A binder for this site on acylphosphatase must cover a chemically mixed surface, where helices rich in histidine lie beside loops that carry nonpolar side chains. The problem is to bury the hydrophobic groups without leaving their polar neighbours stripped of water and short of partners. All structures and binding effects described here are computed, not measured.

Target sequence: METGGGDCVSRGAGQDLVAVVFEVHGRVQGVFFRVHTQEHAQHLGLTGWVQNMPGGTVKGEAEGPSAQVEKMLHWLRHVGSPQSRIDQLDILEKKSIAQRNYSSFEIIRKKRA

Starting design, a 71-residue minibinder: SLEELKRRVMEVARRAAEVARRAGAPEREVEMYRAYYRHVRDKKLPRDIVEIYYKIMMGHLRRLRRRLAAQ

Computed backbone of the complex, before any changes:
């Protein structure tokens, strides 16, 4: 296969891009939740970020085709990492976007010091 | 088939737990792979999630094998 990548953005599909800011409540810290979130998002072709919050929740943003974002939200709400317990998923913002704001899906690890 | 894919993910998770233990990974991490096994076995999961789990677990297994071999 001469192009080699195959990870090209679908340019002819005219896919609806959406961005969702979410917050997950439950037993979601200390259970590999951010790592699993990043890996799922990457395999779904989503960009954005995820971060542990001081109050014990996990917050993040996912950007991509609406169908793939909905798959991500389903996983966050109903499945989670194997050792997590999902008590609630809040959708803090959901909107159509013309272009992505992030180039990858990253775990935010900065300490406040 | 979905059932066959689930069996493959479970096999990889089981192997990942074994390799993690031999590589000296913390017990929490070993238990995470065992939890993955039970999760796939016991939950009704859509095929697309199981496909993603397979890719994730294969990546973990590959990294664990490299770590063990580097010891």
């Amino acid at each position: 296969m001469e192009t080699g990548g195959g990870d090209c953005v679908s340019r002819g599909a005219g896919q609806d891009l959406v961005a969702v800011v979410f917050e997950v409540h439950g037993r979601v810290q200390g259970v590999f939740f951010r790592v699993h979130t990043q890996e799922h998002a990457q395999h779904l072709g989503l960009t954005g970020w995820v971060q542990n919050m001081p109050g014990g929740t996990v917050k993040g943003e996912a950007e991509g085709p609406s169908a793939q974002v909905e798959k991500m939200l389903h996983w966050l709400r109903h499945v989670g990492s194997p050792q997590s317990r999902i008590d609630q998923l809040d959708i803090l913002e959901k909107k159509s976007i013309a272009q992505r704001n992030y180039s990858s899906f990253e775990i935010i690890r900065k300490k406040r010091a | 088939s979905l059932e066959e894919l689930k069996r493959r993910v479970m096999e990889v998770a089981r192997r990942a737990a074994e390799v993690a233990r031999r590589a000296g990974a913390p017990e929490r991490e070993v238990e995470m792979y065992r939890a993955y096994y039970r999760h796939v076995r016991d939950k009704k999961l859509p095929r697309d999630i199981v496909e993603i789990y397979y890719k994730i677990m294969m990546g973990h297994l590959r990294r664990l094998r490299r770590r063990l071999a580097a010891q």

At the outset, the binder's second helix lies against target F32, H36, P82 and Q83. Its third helix meets target E39, H40, H43, L44, K71 and W75, and the connecting loop rests on target V79. Each replacement is made in the working design, the best so far, and compared with it.

## Design 1: E31V

Predicted engagement of the target wanes in the E31V variant. Binder E31, in the second helix, only grazes target Q83, and the valine variant cannot be placed reliably on the target. So marginal a contact does not explain the loss, although valine's low helix propensity may contribute.

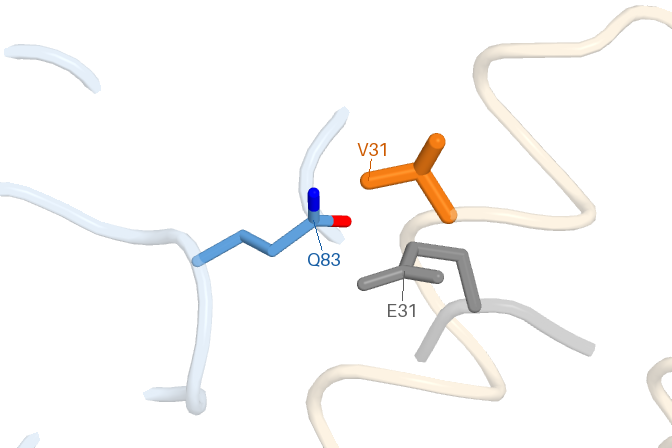
E31V is shown beside target Q83, with the old side chain in gray, the new one in orange and target residues in blue. Each close-up shows one of several predicted models, with close polar atoms joined by dashes; the description keeps to bonds found in a majority of the models.

## Design 2: H39L

The H39L form of the binder is predicted to grip the target more tightly. Both histidine and leucine rest on target P82 from this second-helix position. Elsewhere, binder Y36 gains a hydrogen bond to target H36, while binder I49 loses contact with target H40. Leucine plausibly suits the nonpolar proline ring because it has no polar side-chain atoms to desolvate. H39L joins the working design.

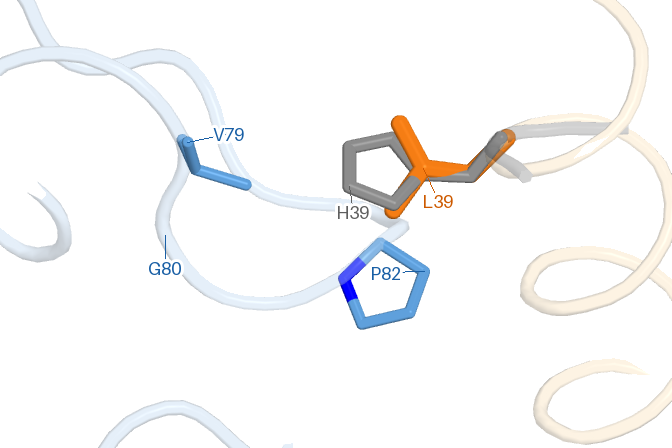
H39L is shown with target V79, G80 and P82.

## Design 3: K55L

For predicted binding to the target, K55L is harmful. Binder K55, in the third helix, lies against target H43, and so does the leucine, leaving the result unexplained by contacts. Lysine may simply be better suited to offering a hydrocarbon stem while keeping a charged tip in water. K55 stays.

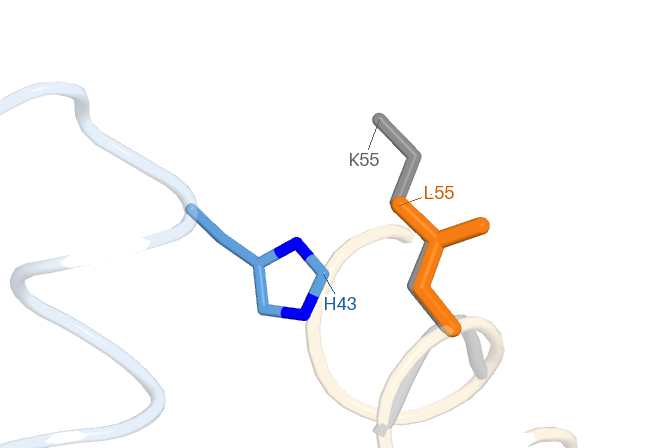
K55L is shown with target H43.

## Design 4: I56L

Modelled in complex with the target, the I56L variant appears to be a much weaker binder. From the third helix, isoleucine touches target E39, H40 and H43, whereas leucine touches target H36 and E39. Binder M32 also trades target H36 for Q83, and binder R28 loses its hydrogen bond to the backbone of target G30. Since the two side chains are isomers, the likely cause is shape: moving a branch seems to disturb the fit well beyond its own site. I56 is retained.

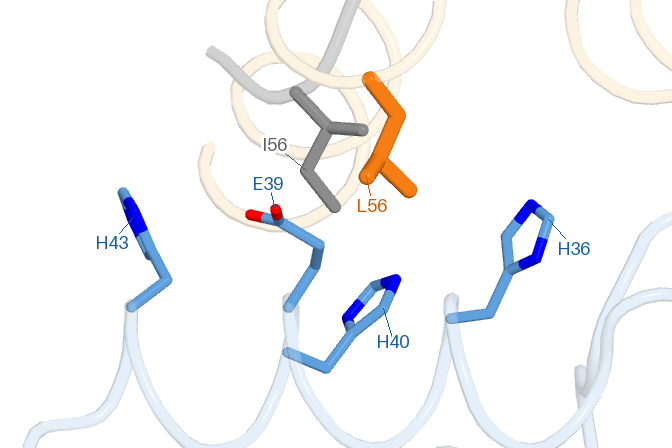
I56L is shown with target H36, E39, H40 and H43.

## Design 5: Y36I

For the Y36I variant, we would expect binding on par with the working design's. Binder Y36, in the second helix, lies against target H36 and P82 and hydrogen-bonds to the histidine. Isoleucine keeps only the proline contact, and the bond from binder R28 to target G30 disappears too. This suggests that the tyrosine's hydrogen bond brings little net benefit, as often happens when water can take a partner's place. With no gain, the replacement is not adopted.

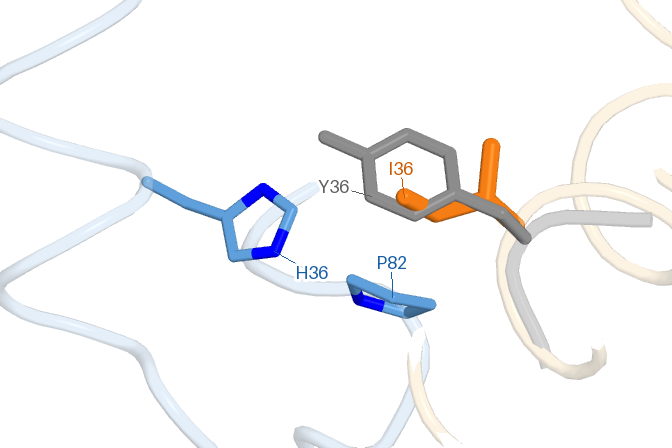
Y36I is shown with target H36 and P82.

## Design 6: I49S

If I49S is introduced, the computed verdict is impaired binding. Binder I49, in the third helix, touches target W75, but serine instead contacts and hydrogen-bonds to target H40. The binder shifts, and among other rearrangements its I52 leaves target L44, its K55 leaves target H43, and its E51 forms a hydrogen bond to that histidine. The new polar bonds apparently fail to repay the lost nonpolar packing, and isoleucine stays.

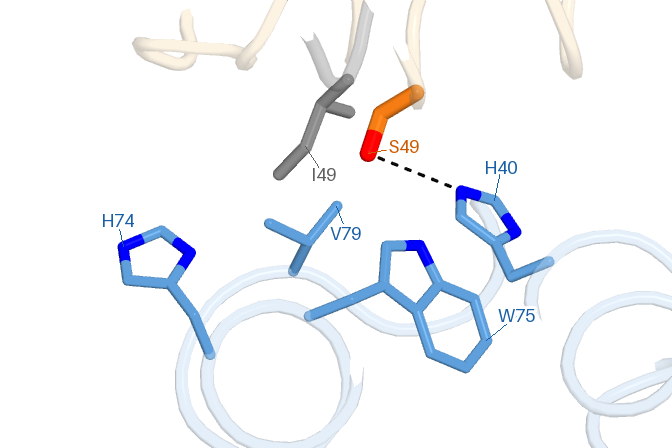
I49S is shown with target H40, H74, W75 and V79.

## Design 7: K43R

Modelled engagement of the target intensifies with K43R. From the binder's connecting loop, either side chain donates a hydrogen bond to the backbone of target H78, so the contacts alone do not distinguish them. Arginine's planar guanidinium group, with its several donors, may meet the backbone carbonyl at a better angle. The working design now carries H39L and K43R.

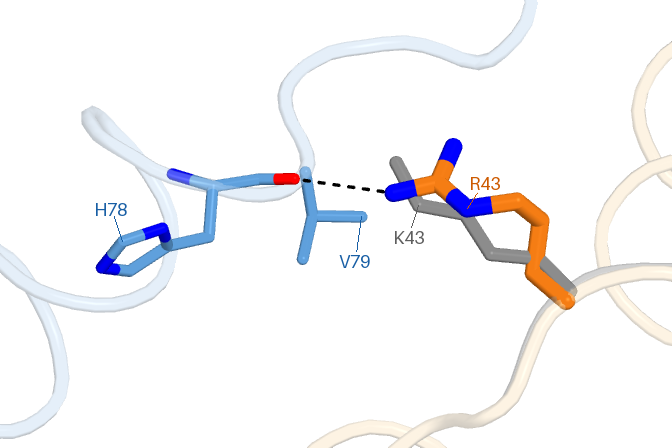
K43R is shown with target H78 and V79.

## Design 8: K55L with R43 present

The K55L form of this updated binder is predicted to hold the target less tightly. Once again, leucine preserves the lysine's contact with target H43. The same outcome in two backgrounds suggests that lysine contributes something beyond that contact, and it is kept.

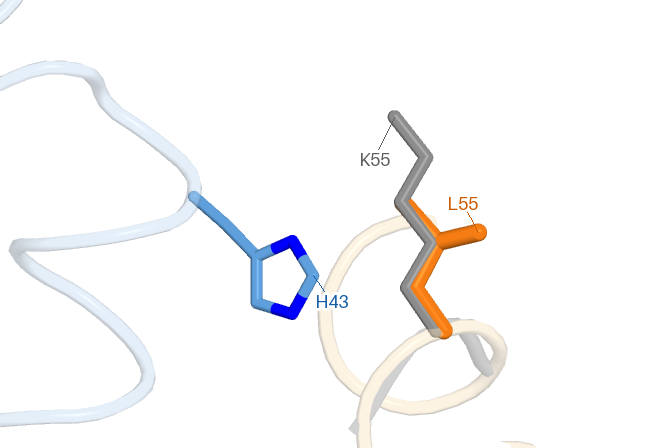
K55L is shown beside target H43.

## Design 9: M32S

M32S is very harmful to predicted binding. Binder M32 reaches from the second helix to the rings of target F32 and H36, while the serine variant yields no dependable model of the complex. A flexible thioether conforms well to aromatic rings, and a short, polar serine probably cannot fill the same space. Methionine remains.

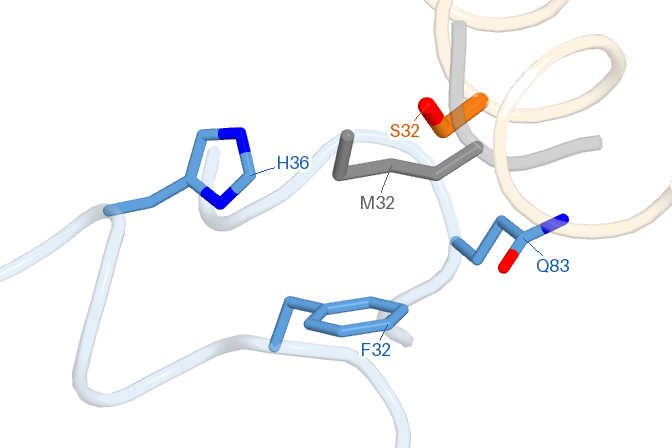
M32S is shown with target F32, H36 and Q83.

## Design 10: P46Y

When modelled with the target, the P46Y variant seems a far weaker binder. Proline in the binder's loop just brushes target H74, and tyrosine makes fuller contact with it. However, binder R28, M32 and A35 lose their respective contacts with target F32, H36 and Q83, even as new ones form with target Q83 and V79. Proline restricts the backbone and may thereby keep the helices aligned on the target. P46 stays.

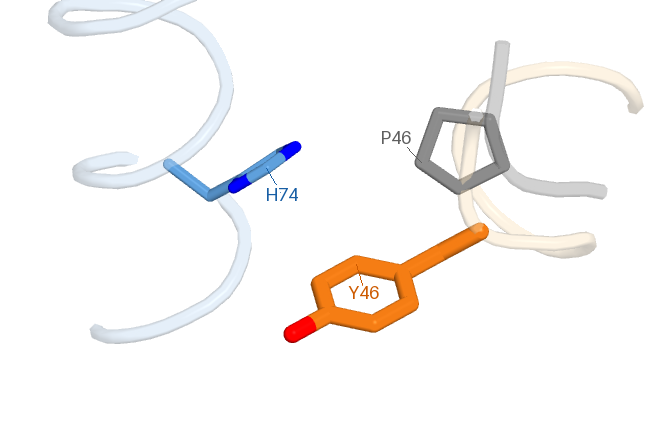
P46Y is shown with target H74.

## Design 11: I52V

With I52V, we would expect much weaker binding than the working design's. Binder I52, in the third helix, sits against target H40, H43 and L44. Valine, one carbon smaller, keeps both histidines but no longer reaches the leucine. The resulting gap in hydrophobic packing is the likely cost, so I52 is retained.

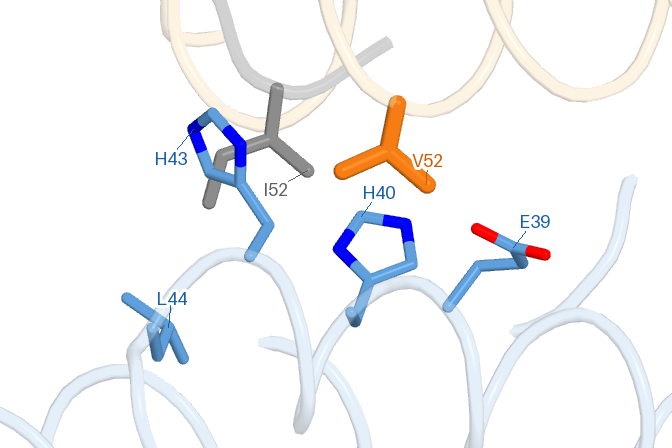
I52V is shown with target E39, H40, H43 and L44.

## Design 12: I49R

If I49R is introduced, the prediction is severely impaired binding. Isoleucine lies against target W75, but the variant's placement is too uncertain to assign contacts to arginine. Taken with I49S, the result suggests that this position needs a nonpolar side chain of moderate size. The working design is unchanged.

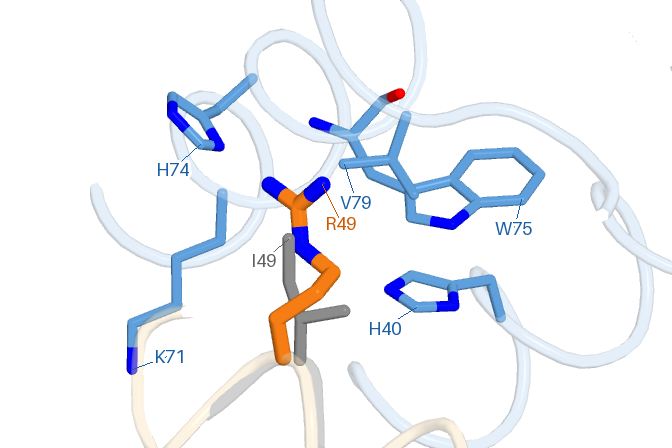
The I49R variant is overlaid on the working design's pose, with target H40, K71, H74, W75 and V79.

## Design 13: R28D

Computed engagement of the target falls sharply with R28D. Binder R28, in the second helix, lies on target F32 and hydrogen-bonds to the backbone of target G30. Aspartate retains only the F32 contact. Because Y36I loses the same bond without penalty, the reversed charge or shorter reach may matter more than the bond itself. R28 stays.

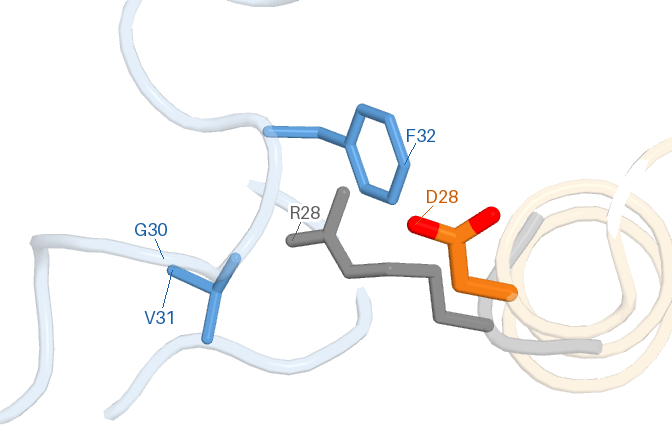
R28D is shown with target G30, V31 and F32.

## Design 14: Y36W

The Y36W form of the binder is predicted to grip the target far more tightly. Tryptophan contacts target H36 and P82, as tyrosine does. Meanwhile binder I49 moves from target W75 to H40, binder M32 leaves target H36, and binder Y53 loses a hydrogen bond to the backbone of target G80. These changes do not readily explain the gain, but the broader indole ring may cover the same two partners more completely. Y36W is carried forward.

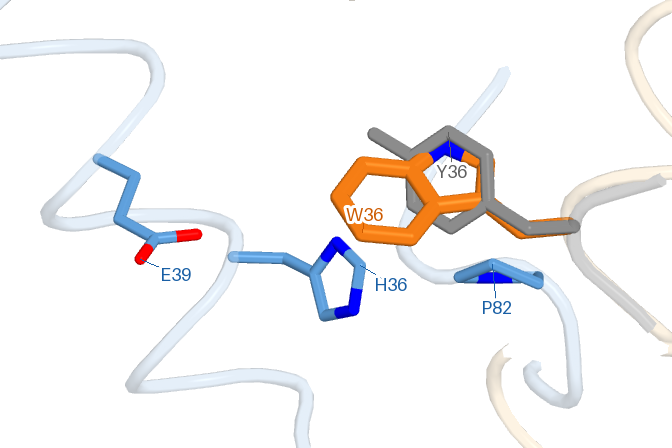
Y36W is shown with target H36, E39 and P82.

## Design 15: R28K

For modelled binding, R28K is essentially inconsequential. In the current working design, arginine simply rests on target F32, and lysine does likewise. Set against the aspartate result, this suggests that either long, positive side chain will serve. Arginine is kept.

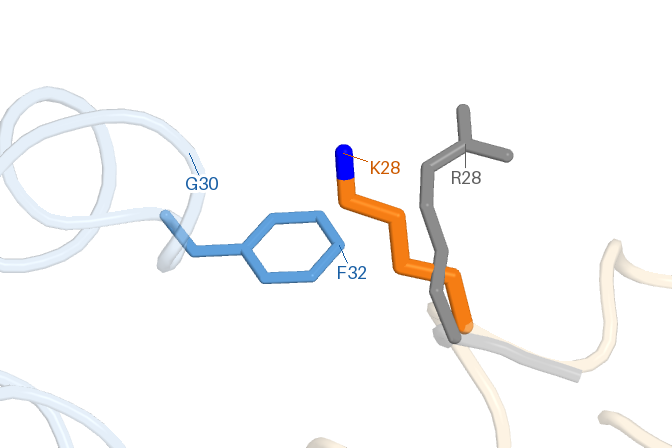
R28K is shown with target G30 and F32.

## Design 16: W36F

In the modelled complex, the W36F variant appears to bind much more weakly. Phenylalanine still touches target H36 and P82, so the difference presumably lies in how fully each ring covers them. That reading fits the whole series, in which isoleucine matches tyrosine while tryptophan far surpasses both single-ring aromatics. W36 remains.

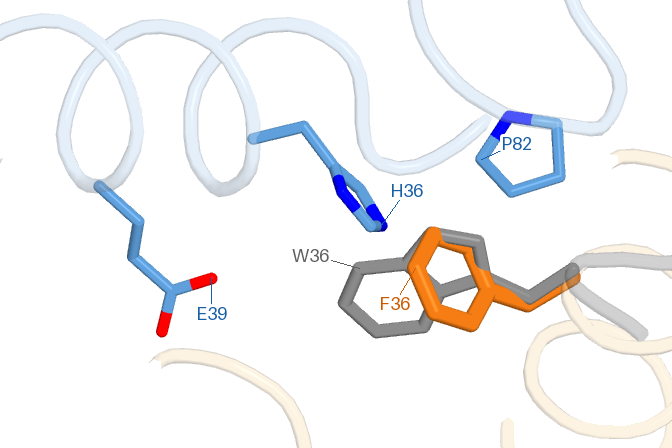
W36F is shown with target H36, E39 and P82.

## The final design and what the target favors

The best design combines Y36W, H39L and K43R. It is predicted to bind far better than the starting design, and its interface is modelled with confidence.

Final sequence: SLEELKRRVMEVARRAAEVARRAGAPEREVEMYRAWYRLVRDRKLPRDIVEIYYKIMMGHLRRLRRRLAAQ

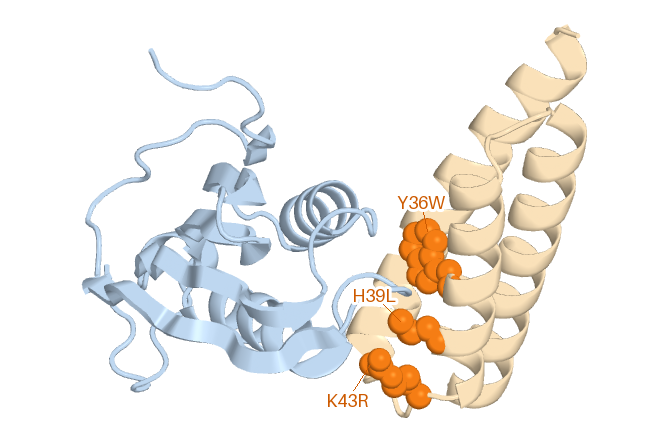
The whole final complex is shown with the target in pale blue, the binder in pale orange and the side chains that differ from the start as orange spheres.

On the binder's second helix, the predictions favor tryptophan at 36 against target H36 and P82, leucine at 39 against target V79 and P82, and both methionine at 32 and a long, positive residue at 28 against target F32. In the loop, they favor arginine at 43, bonded to the backbone of target H78, and proline at 46. On the third helix, they favor isoleucine at 49, 52 and 56, together covering target E39, H40, H43 and L44. Binder Y53 and H60 add hydrogen bonds to target W75 and E39, respectively, though their importance is untested.

The predictions argue against polar residues at binder positions 32 and 49, a negative charge at 28, smaller side chains at 36 and 52, and altered branching at 56. They also discourage adding hydrophobicity indiscriminately, as with valine at 31 or leucine at 55. This target appears to reward nonpolar side chains where their size and shape match its surface.